Antibody variants against a CDGSH-type zinc finger protein

The target is a zinc finger CDGSH-type domain protein from Planctomycetia.

Target sequence: MNSQVDLLQTQPQMNEVIIRTRENGPLVITGPVTIIDHQYSRFDLPPGKNIALCRCGASQNKPFCDGAHRQCGFIATELATGHNSPDASH

Starting antibody Fv, with VH and VL each numbered sequentially: VH: EVQLVESGGGLVQPKGSLKLSCATSGFTFSKYTMHWVRQAPGKDLEWVARIRNKKYGSATYYAASVKDRITISRDDSQSMLYLEMNSLRSEDTAMYYCVREQLPYTLGGMEFWGQGTTLTVSS VL: EIQMTQTTSSLSASLGDRVTISCRASQDVDYFLNWYQQQPDGAVKLLIYYADLLDSGVPSRFSGSGSGTDYSLTITNLEQEDIATYFCQQDYSGPSTFGGGTKLEIK

Here is the predicted structure of the unmutated complex.
């Protein structure tokens, strides 16, 4: 077993942006991203931070999540396996 | 460089008063929700008070244990956070931390902490 | 208010080890769970927020996991600088509350 070699060989090779859904919660962006508003101005994002976007529509700080999903009863439990299933397109 | 520097701690007698200060630099102070958190010797961290940023009217919120004896305030023009403490008790003896909350682009968390200032209430 | 419990008050481990620190909330906190490192001199630093999001500049050997009432902080490849006390904190509801801390020592 060569776990130290595996760790060294898994170094990031490019600036990948990952967007992860949180169960019943926001979309979380990891990696470098630019977010612009509908008038094409950039949001000043804190460098090196994960960014949480509102998914439930109830945030008072849109487009960013402020935790409002926990109070509005937002439910979103969809998994990629469900969407990738041959039966997902009813 | 973000800096939070607390001052104003010291030794006070019971029922006395004290005002703690936190001088901030390296960021736009008015954009941030700020906190005071304390830690009595050998004890847990205890949240004390919060003051929202200017966008939310600088609204304040207090722990029940300190309600009516403590006032949090801010001066955005001088980038200063304050904690005024009255009717001091021995249980107020603690290290007091000035704390900056993450911007609402993320989901909370107290991302920067000062070094703390020690308040000792003599018994 | 929500009670946060860290049942292990101290741990000893060797350099290079992997350790896991547990935190239990008295009710579901829905991932609103943060982890802090307090150095022996009293300096405090945010490590993990929203259960598993690494704060900027925190080494990737730190990770968070859990859901509901049960959360964990895992540290791999322990280094000398990891001598500290680790606190969990909920900011889900009511006044924010902290766990009692877990003191990590390296032998």
């Amino acid at each position: 077993m060569n776990s130290q070699v595996d760790l060294l060989q898994t170094q990031p090779q490019m600036n990948e942006v990952i967007i992860r859904t949180r169960e019943n919660g926001p979309l979380v962006i990891t990696g470098p991203v630019t977010i612009i508003d509908h008038q094409y101005s950039r949001f000043d994002l804190p460098p090196g931070k994960n960014i949480a976007l509102c998914r439930c529509g109830a945030s008072q700080n849109k487009p960013f999540c402020d935790g409002a999903h926990r109070q509005c009863g937002f439910i979103a439990t969809e998994l990629a396996t469900g969407h990738n299933s041959p039966d997902a397109s009813h | 460089e973000v800096q939070l520097v607390e001052s104003g701690g010291g030794l006070v007698q019971p029922k006395g008063s004290l005002k703690l200060s936190c001088a901030t630099s390296g960021f736009t102070f008015s954009k941030y929700t700020m906190h005071w958190v304390r830690q009595a010797p050998g004890k847990d961290l205890e949240w004390v008070a919060r003051i929202r940023n200017k966008k939310y009217g600088s609204a304040t919120y207090y722990a029940a244990s300190v309600k009516d004896r403590i006032t949090i305030s801010r001066d955005d023009s001088q980038s200063m956070l304050y904690l005024e403490m009255n009717s001091l008790r021995s249980e107020d003896t603690a290290m007091y931390y000035c704390v900056r909350e993450q911007l609402p682009y993320t989901l909370g968390g107290m991302e920067f902490w000062g070094q703390g200032t020690t308040l000792t209430v003599s018994s | 208010e929500i009670q946060m419990t860290q049942t292990t008050s101290s741990l000893s481990a060797s350099l290079g080890d992997r350790v896991t620190i547990s935190c239990r909330a008295s009710q579901d906190v829905d991932y609103f769970l943060n982890w802090y490192q307090q150095q022996p001199d009293g300096a405090v630093k945010l490590l993990i927020y929203y259960a598993d999001l690494l704060d900027s500049g925190v080494p990737s050997r730190f990770s968070g996991s859990g859901s509901g009432t049960d959360y964990s902080l895992t540290i791999t490849n322990l280094e000398q600088e990891d001598i500290a006390t680790y606190f969990c904190q909920q900011d889900y509801s009511g006044p924010s509350t902290f766990g009692g801390g877990t003191k990590l020592e390296i032998k």

All structures and binding changes here are computed predictions, not laboratory measurements.

1. What does methionine in place of VH Leu107 do? Prediction: The modelled interaction holds steady. Both hydrophobic side chains rest against target Ala52 and Cys65. The starting design remains the baseline.

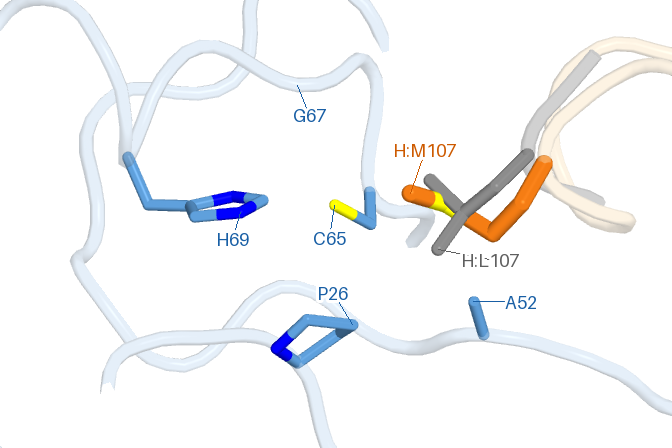
Methionine (new, orange) in place of VH Leu107 (old, gray), with target Pro26, Ala52 and Cys65 (blue). Each close-up shows one of several predicted models, with close polar atoms joined by dashes; the description keeps to bonds found in a majority of the models.

2. How does aspartate in place of VL Ser56 fare? Prediction: Predicted binding is about the same. Serine grazes target Gly48 and Lys49; aspartate settles against Gly48 but forms no salt bridge with the lysine.

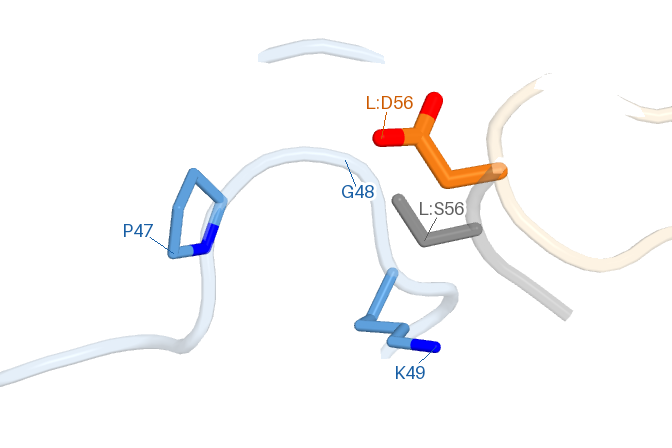
Aspartate in place of VL Ser56, with target Pro47, Gly48 and Lys49.

3. What about serine in place of VL Asp91? Prediction: The modelled interface deteriorates. Aspartate only brushes target Arg70, and the variant cannot be placed reliably, so the contacts leave the loss unexplained.

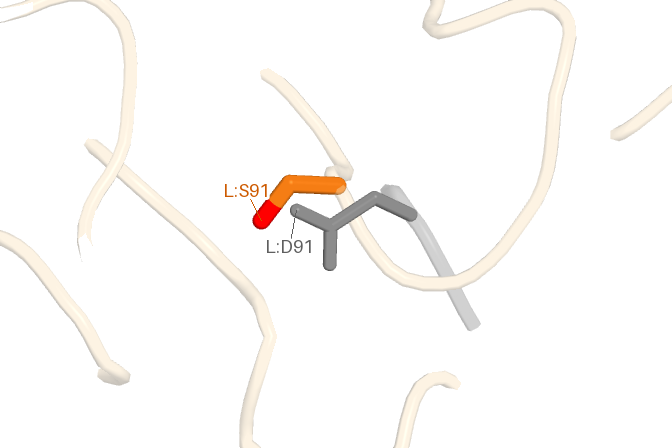
Serine in place of VL Asp91, with no target residue close enough to show.

4. Does asparagine in place of VL Ser56 matter? Prediction: The modelled interface is comparable. Like aspartate, asparagine lies closer against target Gly48 than serine does, without evident benefit.

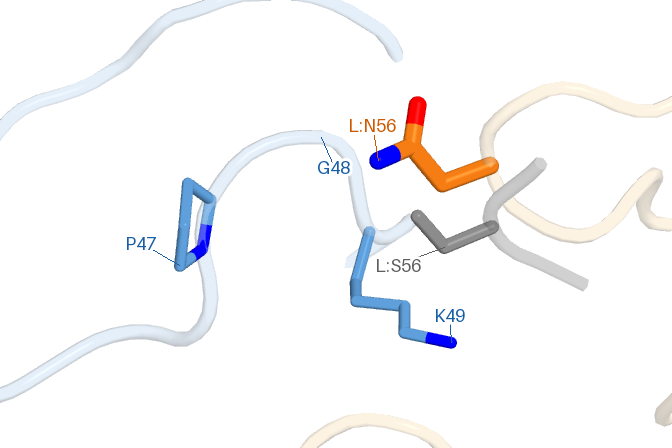
Asparagine in place of VL Ser56, with target Pro47, Gly48 and Lys49.

5. What follows from lysine in place of VL Tyr50 and phenylalanine in place of VL Leu53? Prediction: Together they are predicted to diminish binding. Tyr50 lies against target Arg22 and Pro26, and Leu53 against target Val28 and Asn50. The variant's placement is uncertain; repulsion from Arg22, crowding by the new ring, or both could be responsible.

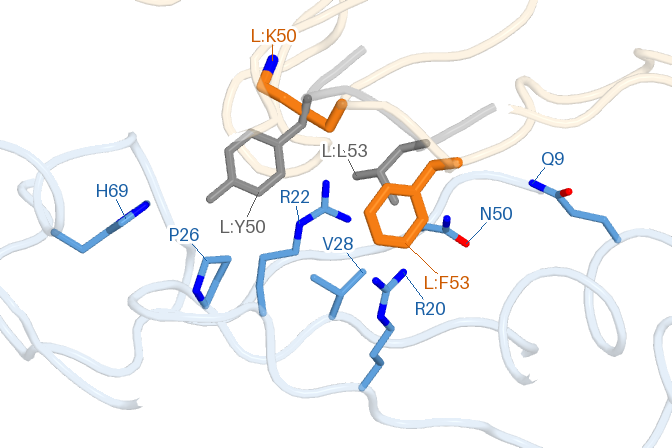
Lysine in place of VL Tyr50 and phenylalanine in place of VL Leu53, with target Arg22, Pro26, Val28 and Asn50.

6. How does arginine in place of VL Tyr49 fare? Prediction: Predicted binding is weaker. This framework tyrosine hydrogen-bonds to the backbone of target Asn50. No dependable arrangement emerges with arginine, whose charge may sit poorly near target Lys49.

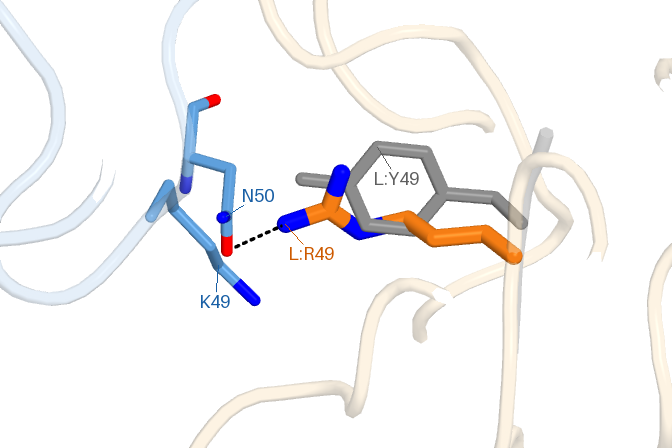
Arginine in place of VL Tyr49, with target Lys49 and Asn50.

7. What does alanine in place of VH Pro104 do? Prediction: The modelled interaction hardly changes. Proline skims target Asn61, Phe64 and Cys65, and alanine still skims Asn61 and Cys65, suggesting that the ring is dispensable in this baseline.

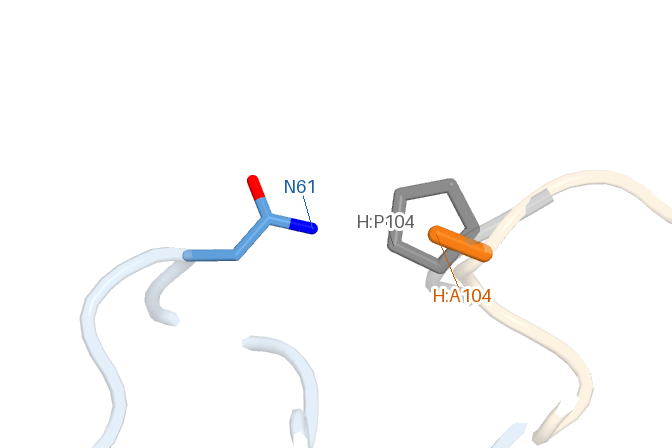
Alanine in place of VH Pro104, with target Asn61.

8. What about lysine in place of VL Ser56? Prediction: The modelled interaction gets weaker. The variant's contacts cannot be reliably assigned. Since aspartate and asparagine are tolerated, a long, positive side chain beside target Lys49 is a plausible cause.

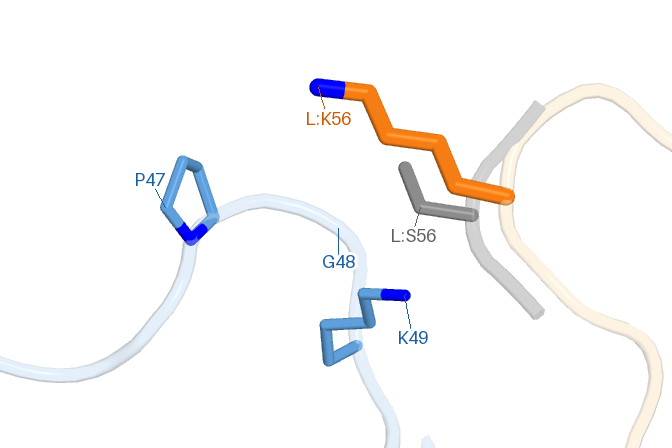
Lysine in place of VL Ser56, with target Pro47, Gly48 and Lys49.

9. Does aspartate in place of VH Glu111 matter? Prediction: Predicted binding stays level. The shorter acid keeps the salt bridge to target Lys49, although that lysine now lies near the positive VH Arg100.

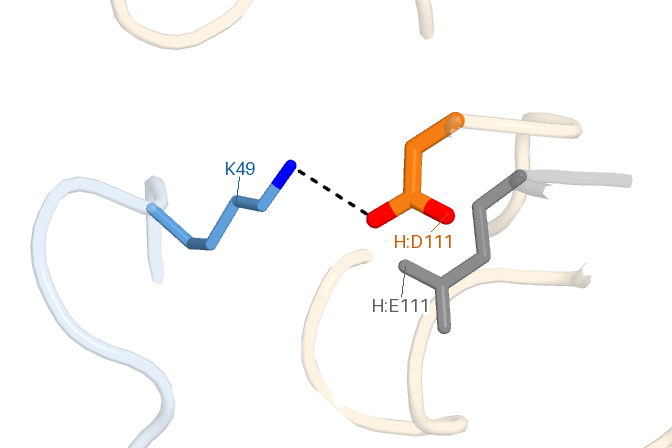
Aspartate in place of VH Glu111, with target Lys49.

10. What comes of arginine in place of VL Phe32 and aspartate in place of VL Tyr92? Prediction: The modelled interface fares about the same. Arginine loses phenylalanine's contacts with target His69 and Arg70, while aspartate trades tyrosine's packing and backbone hydrogen bond to Arg70 for a salt bridge. A loss and a gain may cancel.

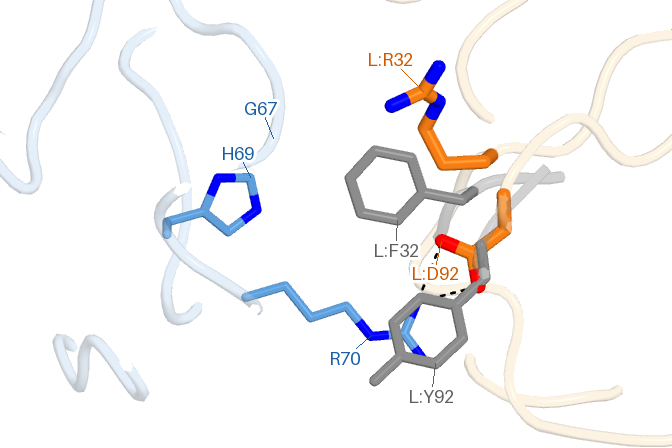
Arginine in place of VL Phe32 and aspartate in place of VL Tyr92, with target Gly67, His69 and Arg70.

11. How does tyrosine in place of VH Leu103 fare? Prediction: Predicted binding is much stronger. Leucine at this CDR-H3 position has no lasting contact, whereas tyrosine hydrogen-bonds to the backbone of target Asp44 and leans on target Pro46. A hydroxyl-bearing ring seems suited to both jobs. Elsewhere, VH Tyr56 engages target Gln60 and Asp66, while VL Tyr49 loses its bond to the target Asn50 backbone. This variant becomes the baseline.

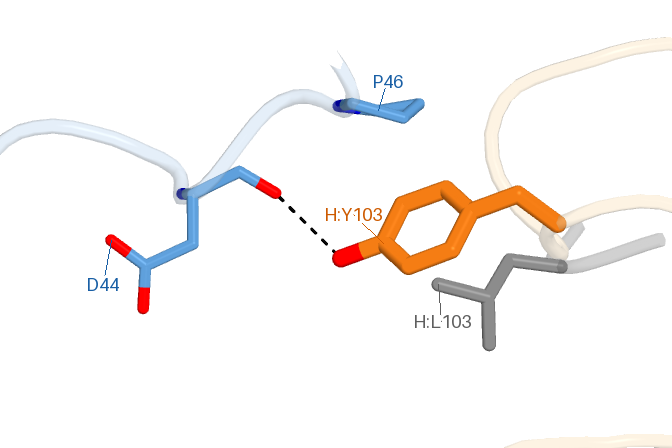
Tyrosine in place of VH Leu103, with target Asp44 and Pro46.

12. What does aspartate in place of VL Tyr92 do alone? Prediction: The mutation is predicted to boost binding. This CDR-L3 residue stays against target Arg70, exchanging a backbone hydrogen bond for a salt bridge. VL Asp28 and Asp30 also engage Arg70, so charge pairing probably outweighs contacts lost elsewhere, including VL Phe32 against target His69. The mutation joins the baseline.

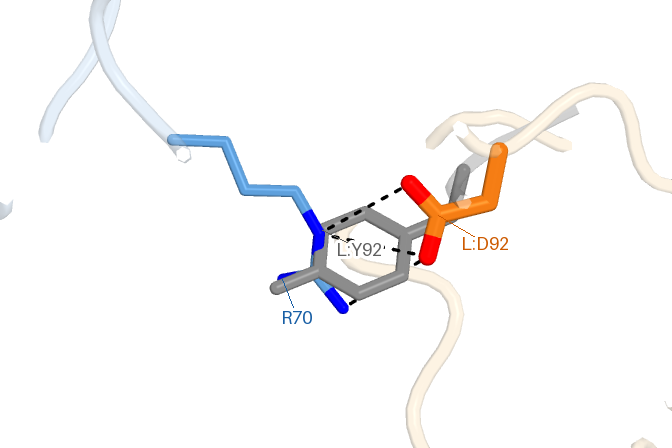
Aspartate in place of VL Tyr92, with target Arg70.

13. What about isoleucine in place of VH Leu107 with serine in place of VL Asp30? Prediction: The modelled interface improves. Isoleucine keeps leucine's contacts with target Pro26, Ala52 and Cys65; serine stays against target Arg70 without the salt bridge. VH Pro104 gains a backbone hydrogen bond to target Asn61, and VH Tyr105 gains contacts with target Asp44 and Pro46. Neither mutation can be credited alone, and both enter the baseline.

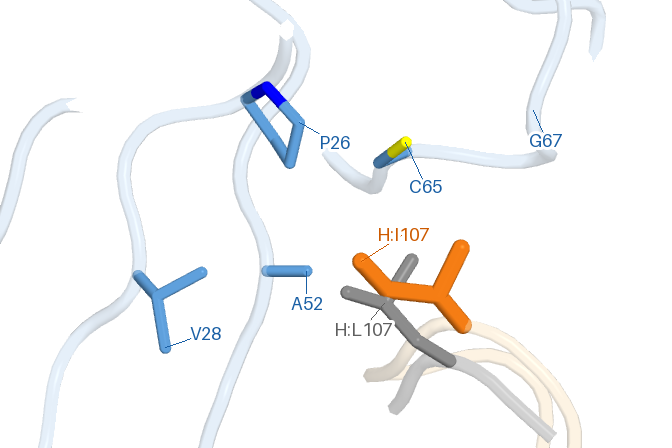
Isoleucine in place of VH Leu107, with target Pro26, Ala52 and Cys65.

14. What follows from valine in place of VH Pro104 and histidine in place of VL Phe32? Prediction: The modelled interaction gets far weaker. Valine touches target Asn61 but lacks proline's backbone hydrogen bond to it. Histidine gives up phenylalanine's packing against target Gly67 and Arg70, merely grazing His69. Either mutation, or both, could account for the drop.

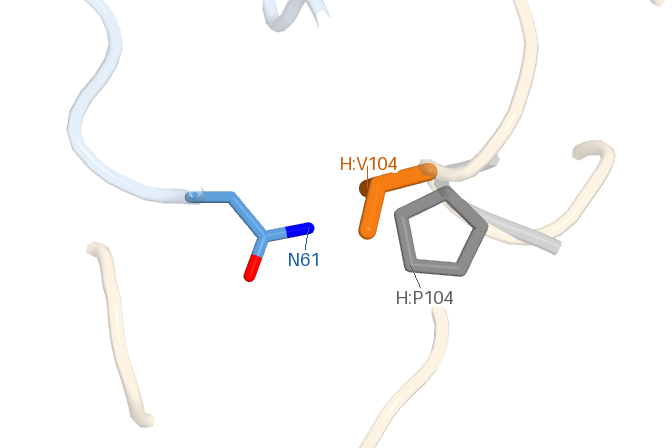
Valine in place of VH Pro104, with target Asn61.

15. How does tryptophan in place of VL Asp28 fare? Prediction: Predicted binding is weaker. The backbone hydrogen bond from this position to target Arg70 disappears, and tryptophan finds no stable partner. VL Ser30 also leaves Arg70 while VL Asp91 and Asp92 gain backbone bonds to it, suggesting that the bulky ring shifts the local fit.

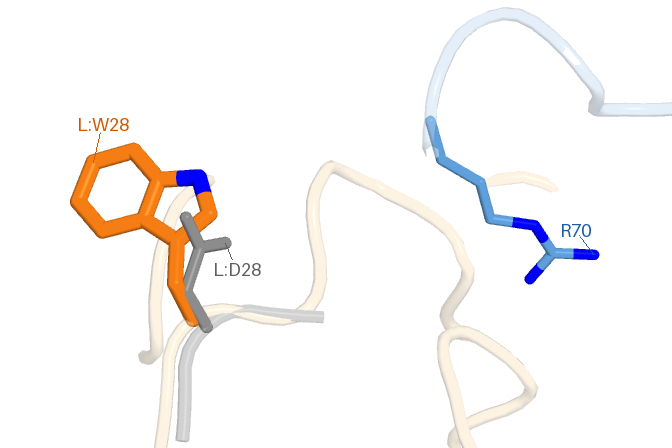
Tryptophan in place of VL Asp28, with target Arg70.

16. What does tryptophan in place of VL Asp55 do? Prediction: It is predicted to diminish binding. A salt bridge to target Lys49 gives way to packing against target Pro47, and VH Gln102 loses its hydrogen bond to that lysine. The added nonpolar contact apparently cannot replace the charge pair.

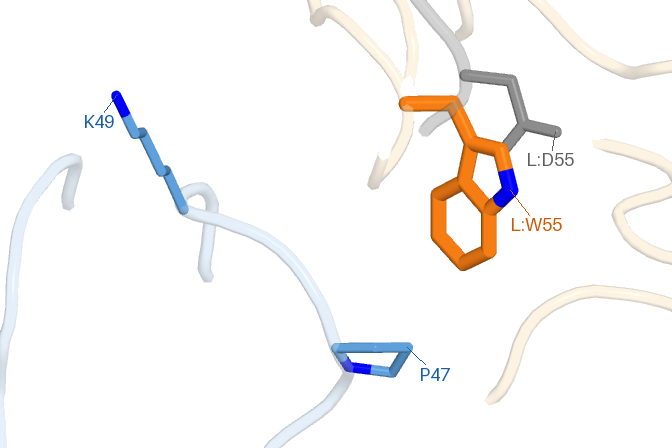
Tryptophan in place of VL Asp55, with target Pro47 and Lys49.

17. Does glutamine in place of VH Glu111 matter? Prediction: The modelled interface deteriorates sharply. The neutral amide loses the salt bridge to target Lys49, and other CDR-H3 contacts rearrange, with VH Gln102 also releasing the lysine. Given the earlier tolerance of aspartate, charge seems to matter more than length.

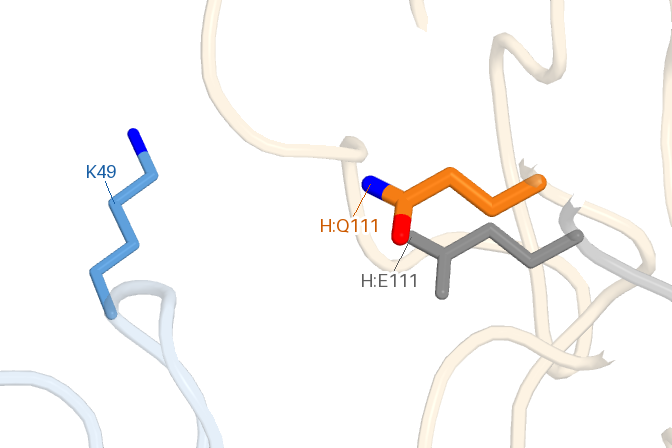
Glutamine in place of VH Glu111, with target Lys49.

18. What comes of threonine in place of VL Ser30 and glycine in place of VL Asp92? Prediction: Predicted binding is essentially unchanged. Threonine loses serine's contact with target Arg70, and glycine only brushes that arginine, with no salt bridge. The contacts do not explain why this costs so little. The baseline stands.

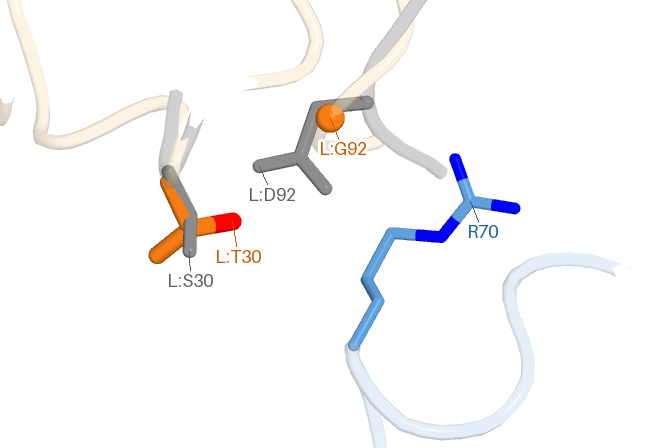
Threonine in place of VL Ser30 and glycine in place of VL Asp92, with target Arg70.

The best design is variant 13, carrying VH Tyr103 and Ile107 with VL Ser30 and Asp92: VH: EVQLVESGGGLVQPKGSLKLSCATSGFTFSKYTMHWVRQAPGKDLEWVARIRNKKYGSATYYAASVKDRITISRDDSQSMLYLEMNSLRSEDTAMYYCVREQYPYTIGGMEFWGQGTTLTVSS VL: EIQMTQTTSSLSASLGDRVTISCRASQDVSYFLNWYQQQPDGAVKLLIYYADLLDSGVPSRFSGSGSGTDYSLTITNLEQEDIATYFCQQDDSGPSTFGGGTKLEIK

Its predicted binding is much stronger than the starting design's, with moderate confidence in the modelled interface.

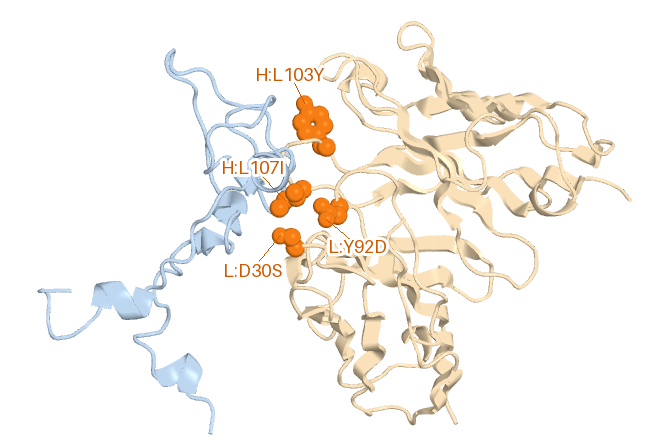
The final complex, with the target pale blue, the binder pale orange and the mutated side chains as orange spheres.

The predictions favor acids at VH 111 and VL 55, paired with target Lys49. They favor tyrosine at VH 103, although its contacts with target Asp44 and Pro46 are not evident in the final model, where VH Tyr105 covers that stretch. VH 107 accommodates a hydrophobic side chain against target Ala52 and Cys65. VL Tyr50, Asp52 and Leu53 hold the patch around target Arg20, Arg22, Pro26 and Val28, though none is tested alone. Around target Arg70, the favored set is VL Asp28, Ser30, Phe32 and Asp92, but the salt bridge there appears dispensable.

The predictions argue against positive side chains at VL 49 or 56, tryptophan at VL 28 or 55, and serine at VL 91. They also disfavor VL Lys50 with Phe53 and, most strongly, VH Val104 with VL His32 or the loss of the charge at VH 111.